# Substitutions in a minibinder against RsmD

Our target is RsmD from Pseudomonadota, the methyltransferase that modifies guanine 966 of 16S ribosomal RNA. The site spans an exposed helix, the loop and strand that follow it, and a neighbouring hydrophobic patch.

Target sequence: MRIVGGALGGRPLVAPKGRETRPTTDRTRESLFNILTHRADLSLEGARILDLFAGSGALGFEAISRGGAFCLFVDIAAGARGAIRENQMALGLAGRTRLHRRSATALGPKPSGMGPPFDLAFLDPPYGEGFVAPALDALRSGQWMATGALVVAEMAQTDETPQVTGYALDDERRFGDTKIVFLIVEEGL

Our starting minibinder, 67 residues long: DDPFDFFDDEDIETLQSVADRLGAAGRYEKAIRIAEEQIRNTRSPRYREAAREVRARFVRKLAAARR

Every structure and outcome here comes from comparing computed models, and nothing is measured.

The binder's opening loop sets F4 against target L72, R98, H100, P111, M114 and W144, while nearby acidic residues pair with target arginines. Its first two helices gather around target M89. This design is the current lead.

## Trial 1: F7N, E10L, E37Y

Together, F7N, E10L and E37Y are predicted to weaken binding greatly. In the lead, loop residue F7 grazes target R101, E10 on the first helix pairs with target R81, and E37 on the second rests on target G92 and A94. Leucine cannot keep that salt bridge, but the variant has no reliable placement, so the cause stays open.

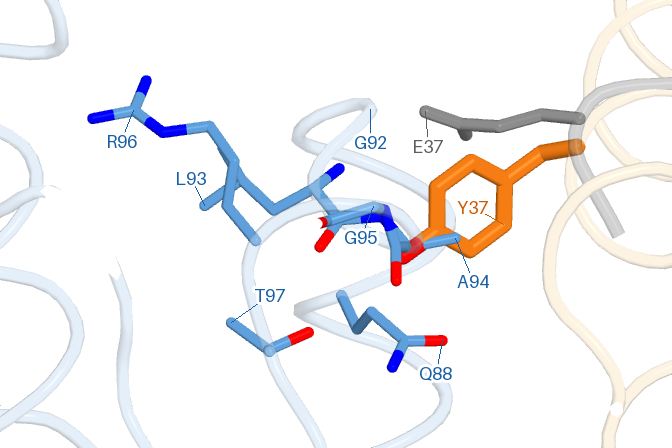
E37Y, overlaid on the earlier pose near target G92 and A94, with the old side chain gray, the new one orange and target residues blue. These views use one predicted model apiece and draw its polar contacts as dashes; the discussion ignores those that don't recur across predictions.

## Trial 2: F4H, T14G, L15V

Predicted binding weakens sharply with F4H, T14G and L15V. Histidine brings polarity to F4's hydrophobic patch, while the first helix's side chains against target R85 and M89 are removed and shortened, respectively. Glycine may also loosen that helix. With the pose uncertain, these are only inferences.

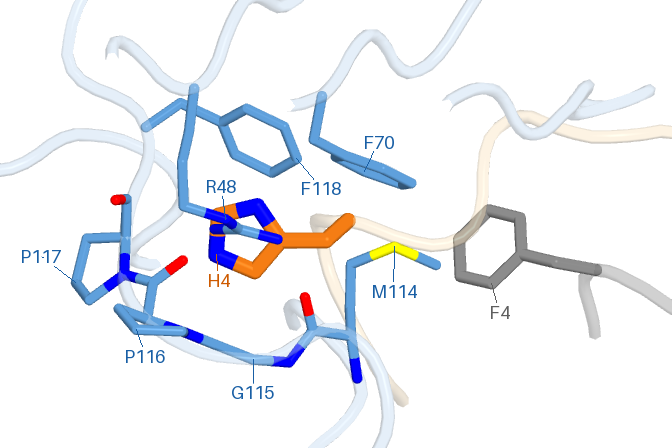
F4H, overlaid on the earlier pose, with target M114, P116 and F118.

## Trial 3: D1K, P3M, D5S

The loop substitutions D1K, P3M and D5S are expected to weaken binding severely. Binder D1 has no stable partner, but P3 touches target H100 and P111, and D5 pairs with target R98. Shedding negative charge beside an arginine-rich surface may hurt, though no dependable pose confirms it.

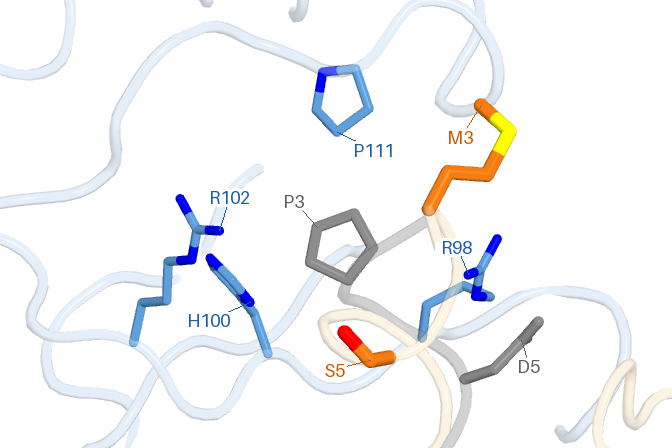
P3M and D5S, overlaid on the earlier pose, with target R98, H100 and P111.

## Trial 4: F6Q, L15N

With F6Q and L15N, modelled binding is far weaker. In the lead, F6 brushes target R85 and R101, and L15 meets target M89. The variant cannot be placed reliably, but a polar amide seems a poor partner for methionine.

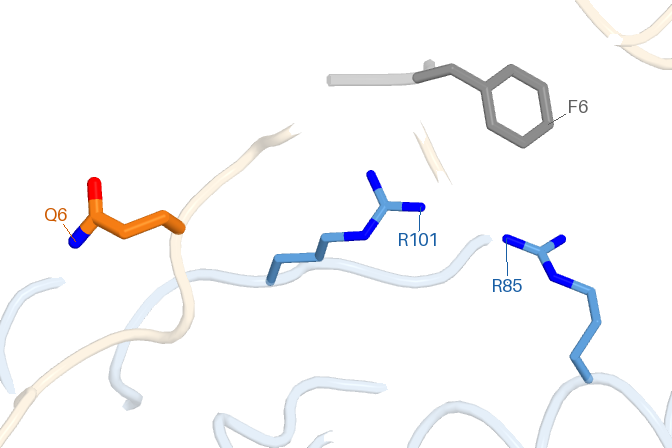
F6Q, overlaid on the earlier pose, with target R85 and R101.

## Trial 5: F4M, R21Q

Pairing F4M with R21Q is predicted to weaken binding heavily. The binder gives up its ring at the hydrophobic patch and the first-helix charge that pairs with target E86. Either loss could matter, and the pose is unresolved.

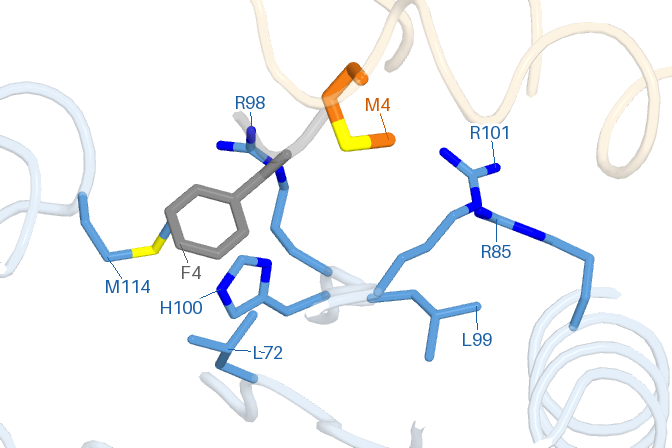
F4M, overlaid on the earlier pose, with target L72, H100 and M114.

## Trial 6: F7W, D11E, Q38E

F7W, D11E and Q38E greatly weaken computed binding. They enlarge the ring near target R101, lengthen the acid paired with target R85, and put a second-helix charge beside target M89. That last pairing looks unfavourable, but we have no trustworthy pose to check.

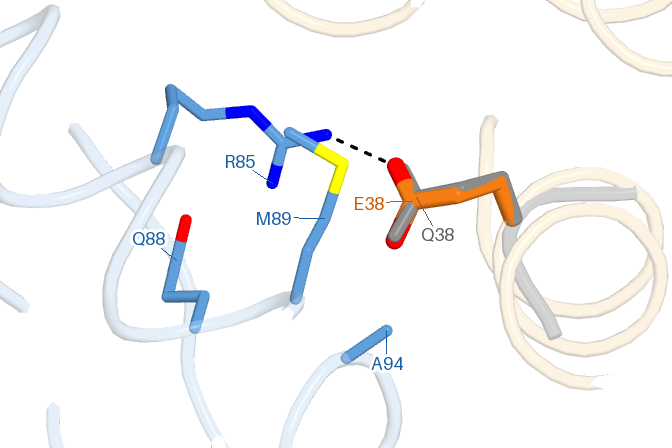
Q38E with target R85, Q88, M89 and A94.

## Trial 7: F4Y, L15I, I34E

Binding is predicted to weaken steeply with F4Y, L15I and I34E. Tyrosine adds a hydroxyl at the hydrophobic patch. Binder L15 and I34 both touch target M89, so one of its partners changes shape and another becomes charged. The added polarity may be costly, although the placement is again uncertain.

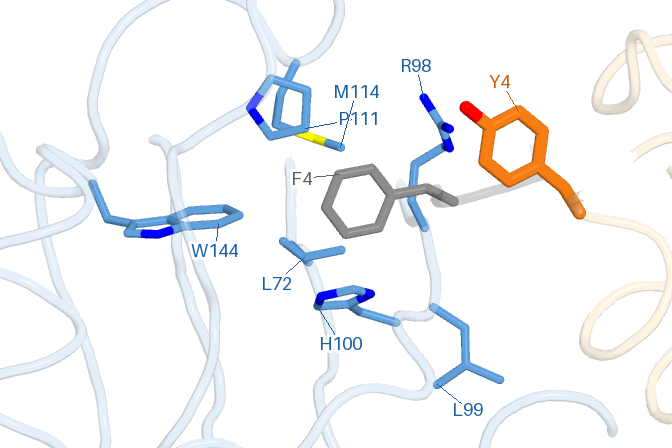
F4Y, overlaid on the earlier pose, with target L72, M114 and W144.

## Trial 8: P3Y, F4W, R21H

For P3Y, F4W and R21H, the prediction is much weaker binding. Larger rings replace both loop residues touching target H100 and P111, and mostly neutral histidine replaces the arginine facing target E86. Without a settled pose, we cannot separate crowding from lost charge.

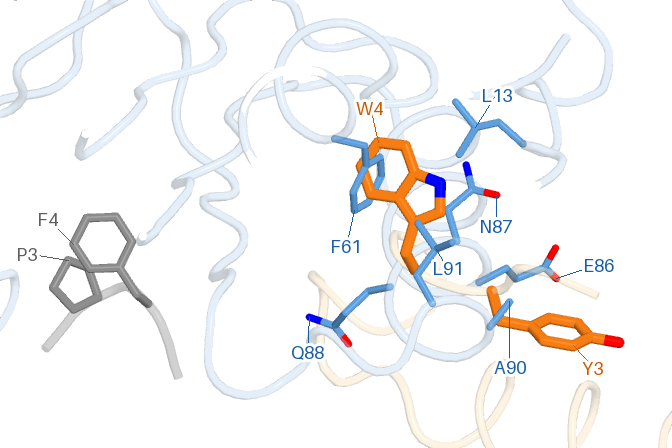
F4W and P3Y, overlaid on the earlier pose, with target E86, N87, A90 and L91.

## Trial 9: R21E, Q38M

R21E and Q38M are expected to weaken binding by a wide margin. Methionine is a reasonable neighbour for target M89, whereas E21 would put a like charge opposite target E86. Repulsion is plausible, but no reliable complex emerges.

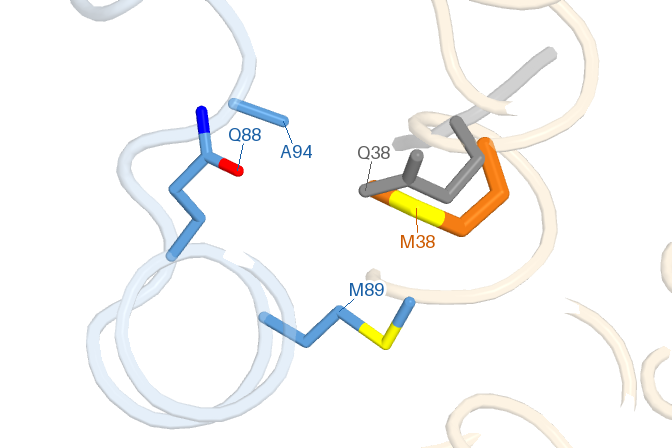
Q38M with target Q88, M89 and A94.

## Trial 10: F6L, Q38G

F6L with Q38G is predicted to weaken binding. The binder shifts: L6 touches target R98 and makes a backbone hydrogen bond to target R85, while F7 settles against target R85, M89 and A94. However, binder positions 38 and 15 let go of target M89, and N41 leaves target A94 and G95. The loop's gains apparently fail to repay the helices' losses, and the starting design remains the current lead.

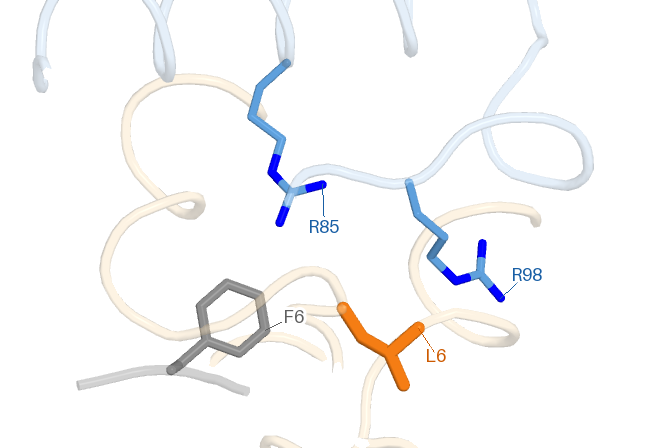
F6L with target R85 and R98, the old binder overlaid on the new pose.

## Trial 11: P3Y, V18Y, Q38M

Together, P3Y, V18Y and Q38M are predicted to strengthen binding. On the first helix, Y18 keeps valine's contacts with target E86 and M89 and also reaches A90. Binder M38 gives target M89 a nonpolar partner in place of an amide.

In the loop, Y3 makes no lasting contact and F4 loses target L72, P111 and M114, but D5 gains backbone hydrogen bonds with target R85 and L99. These bonds and better coverage of the target helix may explain the gain. P3Y and Q38M each appear in an earlier losing combination, so context matters. We carry all three substitutions forward.

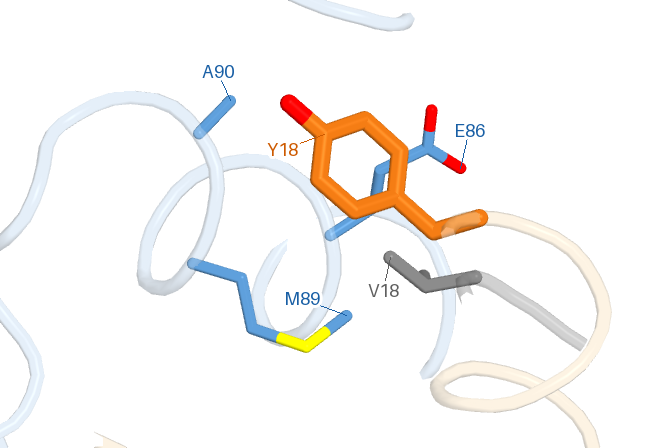
V18Y with target E86, M89 and A90.

## Trial 12: L15F, I34V, N41F

Adding L15F, I34V and N41F strengthens predicted binding further. In the current lead, L15 only skims target M89; F15 sits against it, and the smaller V34 keeps its own contact there. On the second helix, F41 covers target A94 and G95, where asparagine reaches only A94. Such small residues plausibly leave room for a flat ring.

Elsewhere, binder F4 regains target P111 and M114, and K30 hydrogen-bonds to the backbone of target A90, although D5 loses target H100 and F7 leaves target M89. The three substitutions share the credit and enter the current lead.

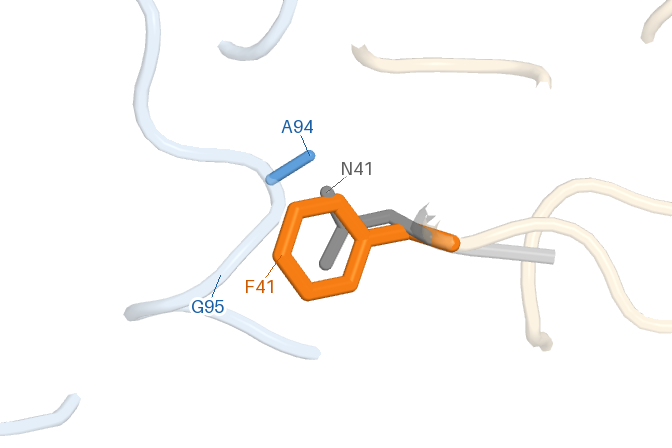
N41F with target A94 and G95.

## Trial 13: D5N, D11Y

D5N and D11Y are predicted to weaken binding greatly. In the lead, both aspartates pair with target R81, and D11 also with target R85. Binder N5 disengages, losing even the backbone bonds to target R85 and L99. Y11 lies against target R85 and M89 and hydrogen-bonds to Q88, while binder F7 loses target R85, Q88 and A94. New contacts from binder E10 and T14 seem unable to compensate, so we keep the current lead.

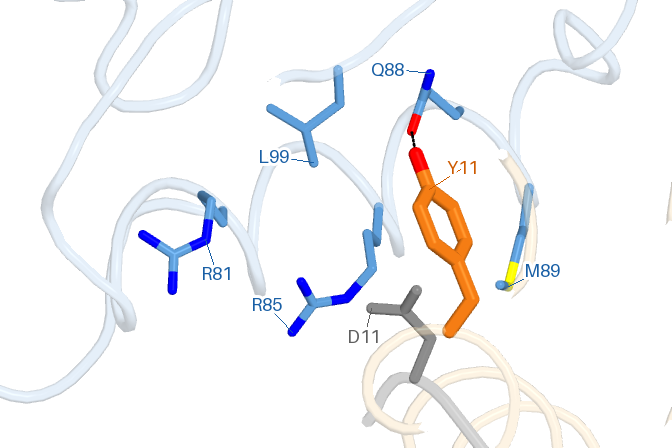
D11Y with target R81, R85, Q88 and M89.

## Trial 14: D11Q, E37H, F41M

Modelled binding weakens sharply with D11Q, E37H and F41M. Glutamine cannot form D11's salt bridges to target R81 and R85, and the other substitutions alter the surface covering target G92, A94 and G95. The pose is too uncertain to assign blame, and the lead stands.

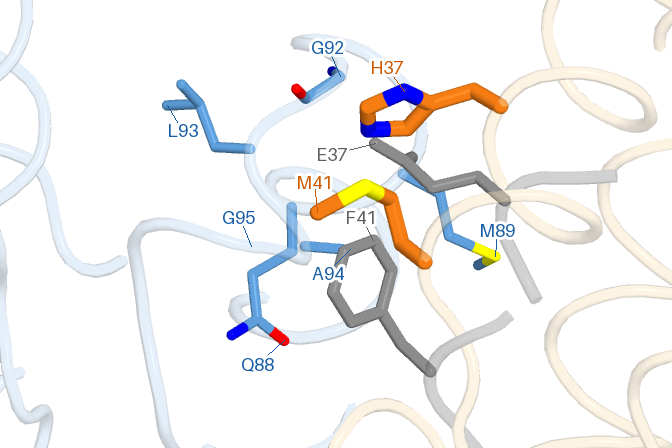
E37H and F41M with target G92, A94 and G95.

## Trial 15: D5G, F6N

With D5G and F6N, binding is predicted to strengthen. Binder G5 gives up the salt bridge to target R81 but keeps the backbone bond with target L99. Position 6 stops leaning on target R98 and takes over the backbone hydrogen bond to target R85. Binder D2 and F4 gain backbone hydrogen bonds to target R98, and F4 recovers target L72.

Glycine's flexibility may help the loop lie along the strand, though neither substitution is tested alone. In this setting, the charge at position 5 appears dispensable. Both are kept.

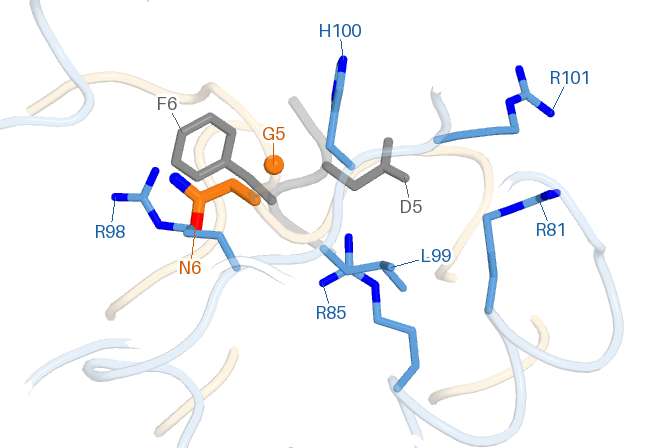
D5G and F6N with target R81, R85, R98 and L99.

## The resulting design

The best design combines P3Y, D5G, F6N, L15F, V18Y, I34V, Q38M and N41F. It is predicted to bind far more strongly than the start, with a confidently modelled interface.

Final sequence: DDYFGNFDDEDIETFQSYADRLGAAGRYEKAIRVAEEMIRFTRSPRYREAAREVRARFVRKLAAARR

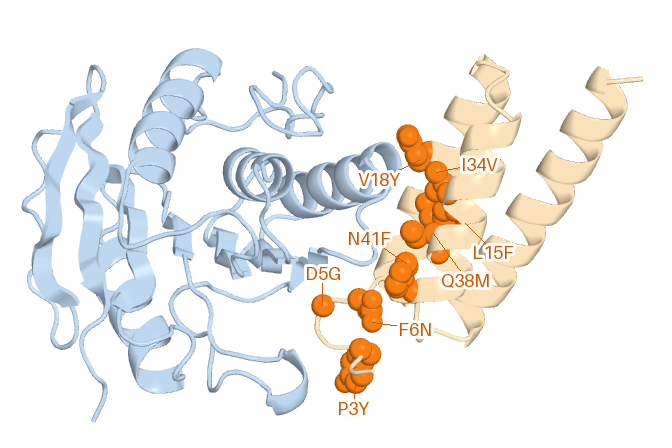
The whole final complex, with the target pale blue, the binder pale orange and side chains that differ from the start as orange spheres.

## What this target wants from a binder

The predictions favor a hydrophobic cluster around target M89, built from binder F15, Y18, V34 and M38, with E37 and an aromatic F41 covering the adjoining target loop. They favor phenylalanine at binder position 4 for the hydrophobic patch, followed by a flexible stretch making backbone bonds to target L99 and R85, and F7 resting near target Q88. Complementary charges complete the interface: binder E10 with target R81 and R101, D11 with target R85, and R21 with target E86.

The same predictions discourage replacing binder F4, D11 or R21, and putting acids, asparagine or glycine into the cluster around target M89. Because every trial combines substitutions, these are patterns across designs rather than isolated effects of single residues.